# Nanobody variants against a tail assembly chaperone

The target was a tail assembly chaperone protein, or possibly one domain of it. The binding site combined a strand near its N-terminus with neighbouring helices, and the binder was a 119-residue nanobody.

Target sequence: MREAKTITLQDGERKFTFSIKPMSALKAERWLIRAAFALGGGLSSLTKDADATEIVKALSSVDYDKVAPLWDELLSCCEIVQGGATIPVDADTLDGKIDYPTTVFLLKAAAVQANFGFFGKGGFSHFLSTMRGVLTS

Starting nanobody: QVQLVESGGGLVQAGGSLRLSCAASGSGFIPDNAGWYRQAPGKQRELVATISFSGITNYADSVKGRFTISRDNAKNTVYLQMNSLKPEDTAVYYCRHTGIFEDDGPSYWGQGTQVTVSS

Co-folded model of the target and the binder:
């Protein structure tokens, strides 16, 4: 099992600490397949060195309704760490606690990095392209 | 891998200013935390300033109010603005990049740039 990773993000004047537990292998594989199909032709615009922020930008550039479940699943990997307790991240906690949309973008990028950073440089975009090619042939 | 290129060092009179730059390049940008460290001859390398992935900054007490760390993610560059320089600030300055999570493996260091402050 992959261990949770911790990051502190700035939200205006406030700081929030998140614990991010990577998805299980099966959930991650399904997520990758669905992301490859959601990106479609847009996969060709990712560079071989694309990082987590570029991946979030690419997924944010497609039809929101197609990618909304993918974001929900990534964000469900996250909890806010507060005073020795944790608070699940979801739409209600984000709306109630986070003031700036850039914080949400950075959290999504951190969640992508936590789940798929093991691919290394450019491996994520290469894997998505390969899977899409296989699944559409 | 990430390659770090520092610039902006040199000789300056006490009370003067310098701006150091650290450009990160290589196998694409990986979001990370960055910082500046310095080492004077015969002393241990010490932390000067850090800036996190989300912009959280920290400073050593000896430089607070005089130095400012910043970053430009579009250029993959981290800056250290050094004002009101003192002879005690004379050192080799190194930039450092680490992963965004705690315990994210090894750090990357630049080659260093010399800052000399004359009295």
């Amino acid at each position: 099992m992959r261990e949770a990773k911790t990051i502190t993000l700035q939200d205006g004047e406030r700081k929030f600490t998140f614990s991010i537990k990577p998805m299980s292998a099966l959930k991650a594989e399904r997520w990758l397949i669905r992301a490859a199909f959601a990106l479609g032709g847009g996969l060709s615009s990712l560079t071989k060195d694309a990082d987590a922020t570029e991946i979030v930008k690419a997924l944010s550039s497609v039809d929101y309704d197609k990618v909304a479940p993918l974001w929900d699943e990534l964000l469900s990997c996250c909890e806010i760490v507060q005073g020795g307790a944790t608070i699940p991240v979801d739409a209600d906690t984000l709306d109630g606690k986070i003031d700036y949309p850039t914080t949400v973008f950075l959290l999504k990028a951190a969640a992508v990095q936590a789940n798929f950073g093991f691919f290394g440089k450019g491996g994520f975009s290469h894997f998505l392209s390969t899977m899409r090619g296989v699944l559409t042939s | 891998q990430v390659q770090l290129v520092e610039s902006g060092g040199g000789l300056v009179q006490a009370g003067g200013s310098l701006r150091l730059s650290c450009a990160a390049s290589g196998s694409g940008f990986i979001p990370d935390n960055a910082g500046w460290y310095r080492q004077a001859p015969g002393k241990q390398r010490e932390l000067v300033a850090t800036i996190s992935f989300s912009g959280i900054t920290n400073y050593a007490d000896s430089v607070k109010g005089r130095f400012t760390i910043s970053r430009d993610n579009a250029k993959n560059t981290v800056y250290l603005q050094m004002n009101s320089l003192k002879p005690e600030d004379t050192a080799v300055y190194y930039c450092r990049h680490t992963g965004i999570f705690e315990d994210d493996g090894p750090s990357y260091w630049g080659q260093g740039t010399q800052v000399t402050v004359s009295s």

Residues are numbered sequentially along each chain, not by an antibody scheme. All structures and effects on binding are model predictions, and experiments might show otherwise.

Initially, the binder's CDR2 residues Phe53, Ser54 and Ile56 lay along the target's strand from Ile7 to Gln10. In CDR3, Ile100 and Phe101 bridged that strand and the target helix carrying Ala110 and Gln113. Each variant was built on the baseline, the best design up to that point.

## F101Y

The binder's Phe101 packed against target residues Lys5, Ile7, Ala110, Gln113 and Ala114. With tyrosine there, the variant underperformed in silico. No reliable pose emerged, possibly because the added hydroxyl suited this largely nonpolar pocket poorly.

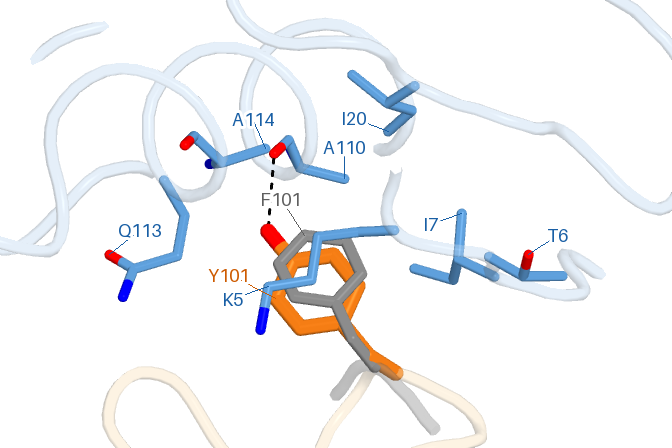
Close-up of F101Y, with the old side chain gray, the new one orange and target residues, including Lys5, Ile7 and Ala114, blue. Each close-up shows one of several predicted models, with close polar atoms joined by dashes; the text goes by what most predictions agree on, which may be fewer bonds.

## F101H

Histidine replaced the same phenylalanine between the target's strand and helix. This variant was predicted to bind far more weakly. Its placement was also uncertain, and the smaller, more polar ring was probably a poor partner for the target's Ile7 and alanines.

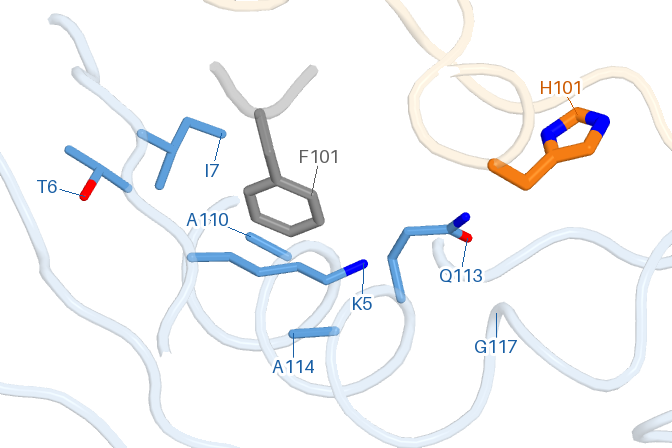
F101H laid onto the baseline pose, with target Lys5, Ile7, Ala110 and Ala114.

## P31L

Pro31 in CDR1 only grazed the target's Asp51 and Thr53. Leucine improved the modelled interface, and P31L became the baseline.

Leu31 packed against target Asp51, Ala52, Thr53 and Gln113, and its backbone hydrogen-bonded to Gln113. Leucine reaches farther than proline and has a backbone NH, both plausible advantages here. The gain came despite the binder's Ser54 losing its hydrogen bond to target Gln10.

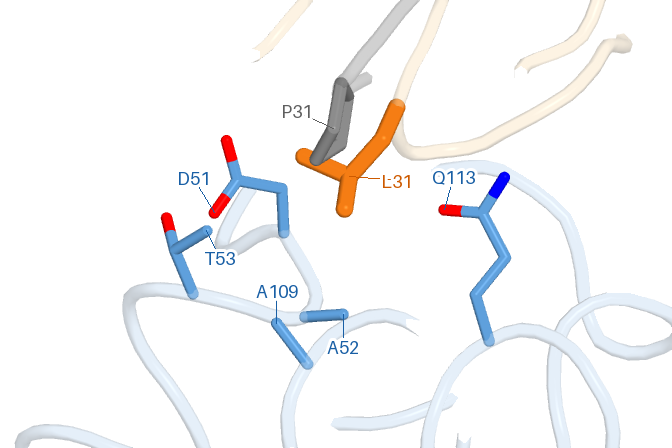
P31L beside target Asp51, Ala52, Thr53 and Gln113.

## I100L

The binder's Ile100 rested on target Ile7, Ala110 and Gln113. Exchanging it for leucine was predicted to diminish binding sharply. Leu100 kept the other contacts but lost Ala110. Since the two residues are isomers, the fit probably depended on isoleucine's branching close to the backbone.

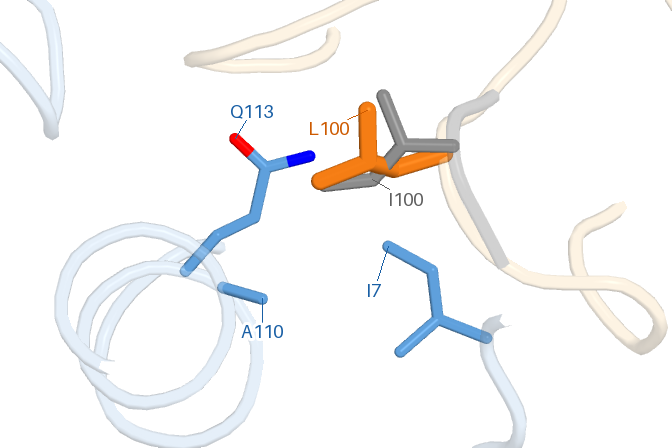
I100L with target Ile7, Ala110 and Gln113.

## I30P/F101W

Proline replaced the binder's Ile30, which touched target Asp51, and tryptophan replaced Phe101, which now also contacted target Thr6. The pair underperformed the baseline in silico.

Pro30 added contacts with target Gln113, Gly117 and Gly120, while Trp101 gained Ile20 and lost Thr6. Elsewhere, the binder's Ile100 left Ala110 and its Asp104 lost a salt bridge to Lys5. The larger ring may have displaced its neighbours, although neither mutation was tested alone.

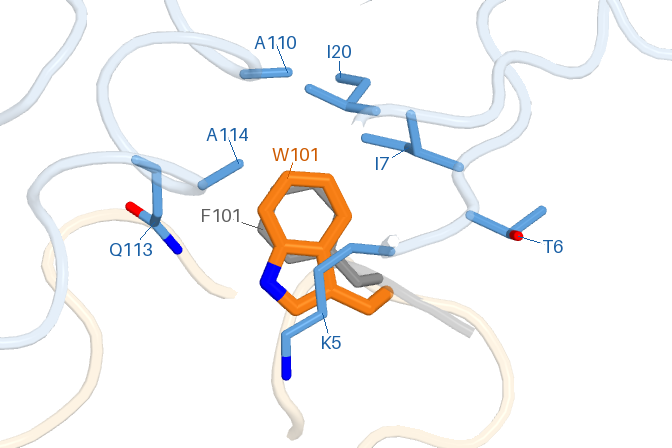
F101W among target Lys5, Ile7, Ile20 and Ala114.

## F29W/F101L

The binder's Phe29, which had no stable target contact, became tryptophan, and Phe101 in the strand–helix pocket became leucine. Predicted binding was much weaker. With no dependable pose, this variant could not show which mutation was responsible.

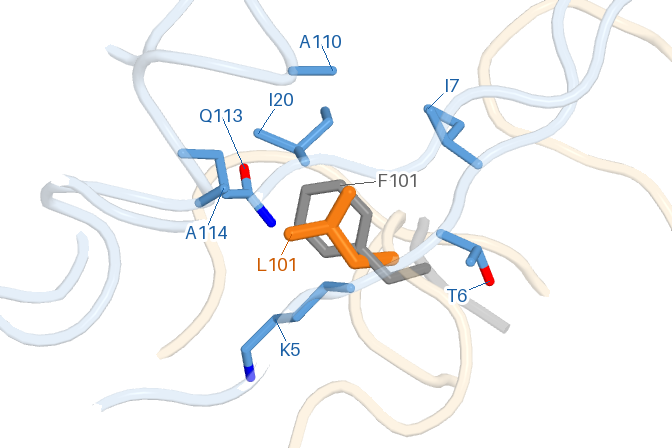
F101L with target Lys5, Ile7, Ala110 and Ala114.

## L31Q/I100F

Glutamine replaced the binder's Leu31 beside target Ala52 and Gln113, and phenylalanine replaced Ile100 over target Ile7 and Ala110. The modelled interface deteriorated severely, and the nanobody could not be placed with confidence. Added polarity at one position, added bulk at the other, or both could have been the cause.

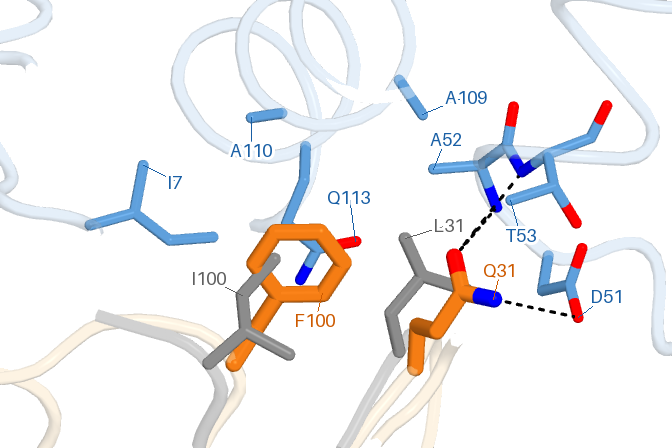
L31Q/I100F with target Ile7, Ala52, Ala110 and Gln113.

## E102M

The binder's Glu102 lay against target Thr6, and their backbones shared a hydrogen bond. Methionine left predicted binding about the same and was not kept. Met102 preserved both interactions, while the binder's Asp103 gained contacts with Lys5 and Thr6. The tolerance was consistent with a position that acted mainly through its backbone.

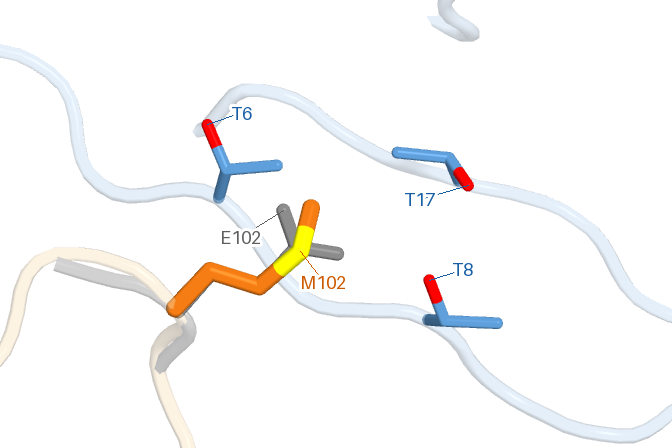
E102M beside target Thr6, Thr8 and Thr17.

## F101M

Methionine took the place of the binder's Phe101, which lay between target Ile7 and Ala114. The variant underperformed by a wide margin in silico. It gave no trustworthy pose, suggesting that a flexible hydrophobic chain could not stand in for a rigid ring.

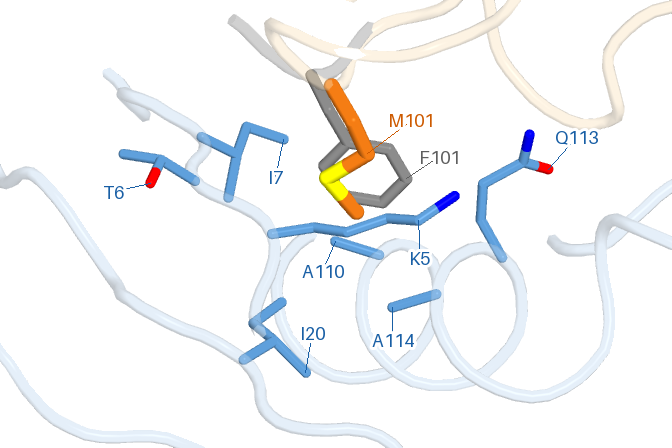
F101M among target Lys5, Ile7, Ala110 and Ala114.

## L31W

The binder's Leu31, in contact with target Asp51, Ala52, Thr53 and Gln113, was enlarged to tryptophan. The mutation was predicted to diminish binding. Trp31 retained the packing and backbone hydrogen bond with Gln113 and touched Ala109, but lost Asp51 through Thr53. The indole was probably too bulky to sit as leucine had.

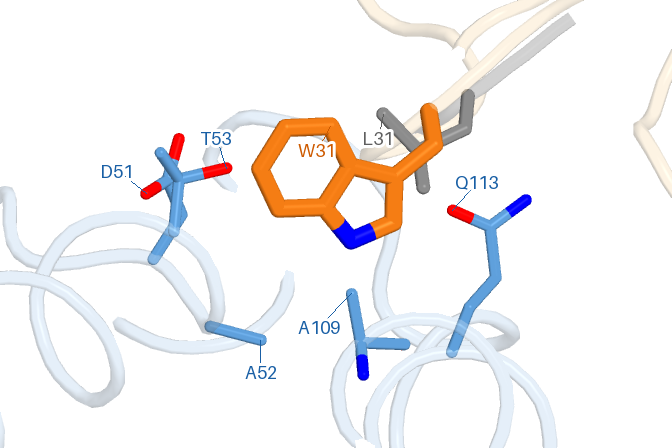
L31W with target Asp51, Ala52, Thr53, Ala109 and Gln113.

## I30L/S52T

Leucine replaced the binder's Ile30, which touched target Asp51, and threonine replaced Ser52, which had no persistent contact. This variant was predicted to bind more tightly, and both mutations entered the baseline alongside P31L.

Leu30 packed against target Gln113, Gly117 and Gly120, and the binder's Gly28 formed a backbone hydrogen bond with that of Lys121. Leu31 lost Thr53, and Thr52 stayed clear of the target. The gain may have come from a reseated CDR1, but the two mutations were not separated.

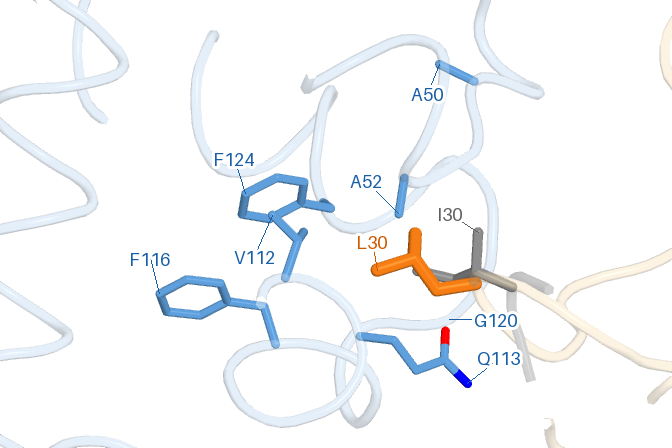
I30L with target Ala52, Val112, Gln113, Phe116 and Gly120.

## G28W/L31T

The binder's Gly28, hydrogen-bonded to target Lys121, became tryptophan. Leu31, now packed on target Asp51, Ala52, Ala109 and Gln113, became threonine. Together they caused a large deterioration of the modelled interface.

The pose shifted, and both new residues merely brushed the target. The binder's Leu30 left Gln113 and Gly117, and a new salt bridge from its Asp32 to Lys121 did not compensate. Lost glycine flexibility and threonine's shorter reach may each have contributed.

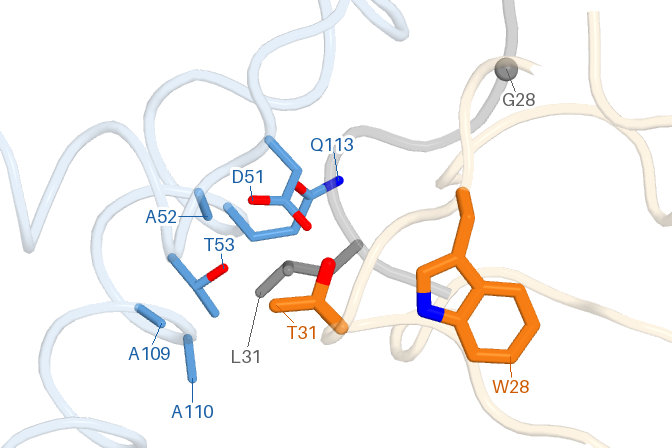
G28W/L31T with target Asp51, Ala52, Thr53 and Gln113.

## L31Y

Tyrosine was substituted for the binder's Leu31, between target Ala52 and Ala109. The variant was predicted to bind much more weakly. Tyr31 kept Ala109 and both interactions with Gln113, but traded Asp51 and Ala52 for Thr53. As with tryptophan, a large ring appeared to fit this space less well than leucine.

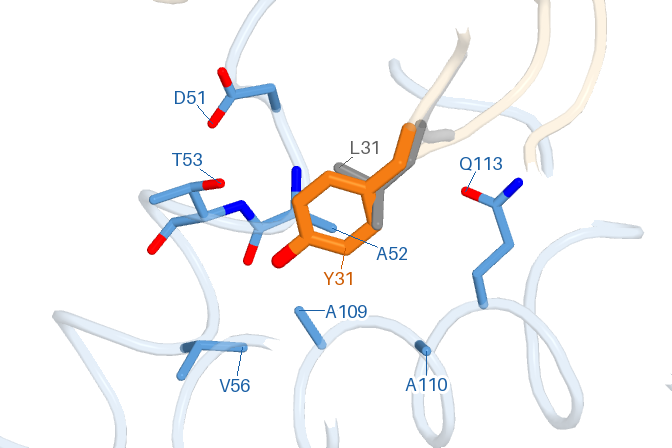
L31Y with target Ala52, Thr53, Val56, Ala109 and Gln113.

## F101L

Leucine alone now replaced the binder's Phe101, which touched target Lys5 through Ile7, Ala110, Gln113 and Ala114. The variant greatly underperformed in silico. Leu101 lost Thr6 and Ala110, the pose shifted, and CDR1 rearranged its contacts. Leucine probably filled too little of the pocket, and this mutation could have sufficed to explain the F29W/F101L result.

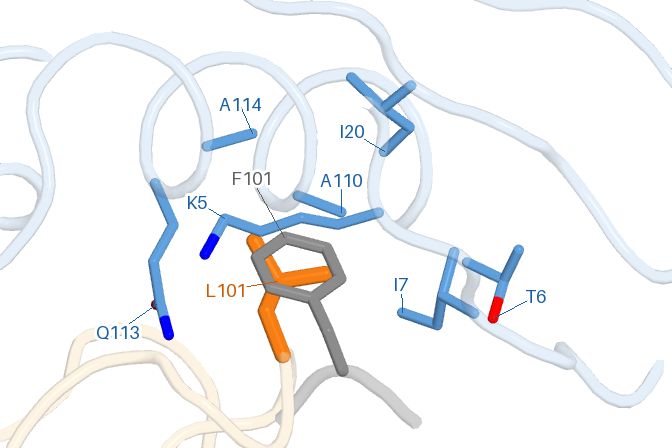
F101L among target Lys5, Thr6, Ile7, Ala110 and Ala114.

## A34N

The binder's Ala34 made no lasting contact with the target. Asparagine there was predicted to boost binding and was carried into the baseline.

Asn34 did not reach the target either, but the pose changed. The binder's Ser27 hydrogen-bonded to target Asp51, and Ser54 regained its contact with Leu9 and its hydrogen bond to the Gln10 backbone. The Gly28–Lys121 bond was lost, as was Leu30's packing on Gln113 and Gly117. The effect was presumably indirect, and the contacts did not reveal its cause.

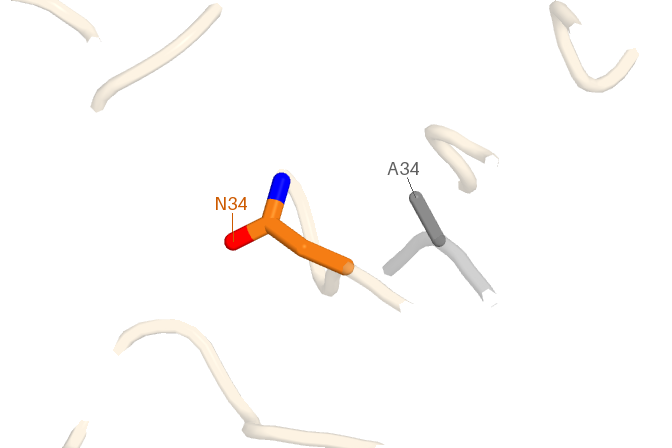
Close-up of A34N, with no target residue near enough to be drawn.

## G55Y

Gly55 in CDR2 made only glancing contact with target Gln10. With tyrosine, the variant performed about as well as the baseline in silico and was not retained. Tyr55 found no stable partner and probably faced solvent.

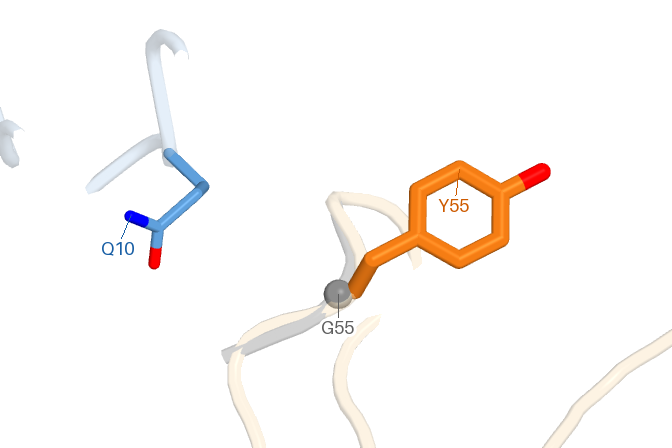
G55Y near target Gln10.

## G55N

The same glycine at the edge of target Gln10 was changed to asparagine. Predicted binding was essentially unchanged, so the baseline stood. Asn55 likewise formed no regular contact, suggesting that this position lay outside the working interface.

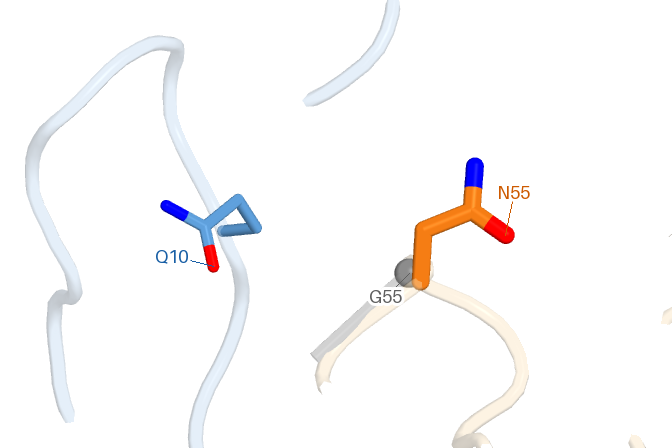
G55N near target Gln10.

## S54D

The binder's Ser54 packed on target Leu9 and hydrogen-bonded to the Gln10 backbone. On its replacement by aspartate, the modelled interface deteriorated.

Asp54 kept those interactions and added packing and a backbone hydrogen bond with Gln10. The binder's Leu30 also gained contacts, but Ser27 lost its bond to Asp51, Leu31 left Ala52 and Ile56 left Leu9. Those losses, or the cost of placing a charge beside Leu9, may have outweighed the gains.

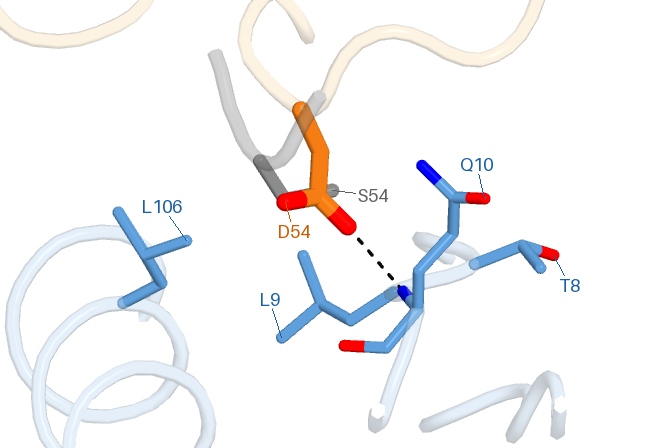
S54D with target Thr8, Leu9, Gln10 and Leu106.

## The resulting design and what the target favors

The best design was I30L/P31L/A34N/S52T. It far outperformed the starting nanobody in silico, and its interface was predicted with confidence.

Final sequence: QVQLVESGGGLVQAGGSLRLSCAASGSGFLLDNNGWYRQAPGKQRELVATITFSGITNYADSVKGRFTISRDNAKNTVYLQMNSLKPEDTAVYYCRHTGIFEDDGPSYWGQGTQVTVSS

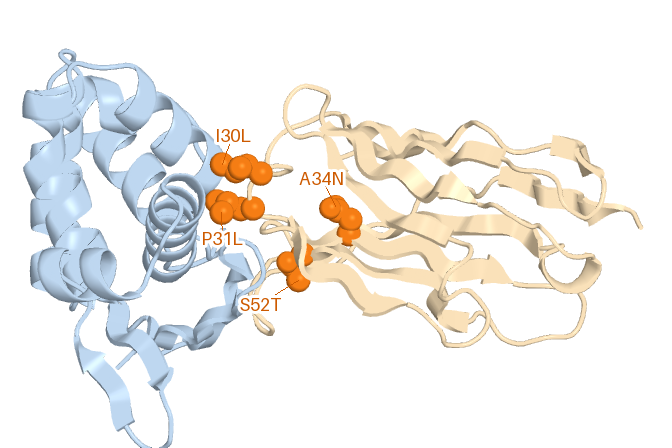
The whole final complex, with the target pale blue, the binder pale orange and side chains that differ from the start as orange spheres.

The predictions favored a closely fitted hydrophobic core between the target's Ile7 and its Ala110–Ala114 helix. The binder's Phe101 and Ile100 filled it, and every variant that altered either fared worse. Leucine was the preferred residue at binder position 31, against target Ala52, Ala109 and Gln113. Phe53 and Ile56, never varied, extended the packing along the strand.

Polar binder residues lined this core: Ser27 bonded to target Asp51, Ser54 to the Gln10 backbone and Asp104 to Gln113, while Asp103 formed a salt bridge with Lys5. Positions 55 and 102 tolerated the changes tried without gaining from them. The predictions also favored Asn34 and the Leu30/Thr52 pair, although none of these was a main contact in the final pose. They argued against polar or aliphatic substitutes for Phe101, leucine at 100, proline or large rings at 31, and aspartate at 54.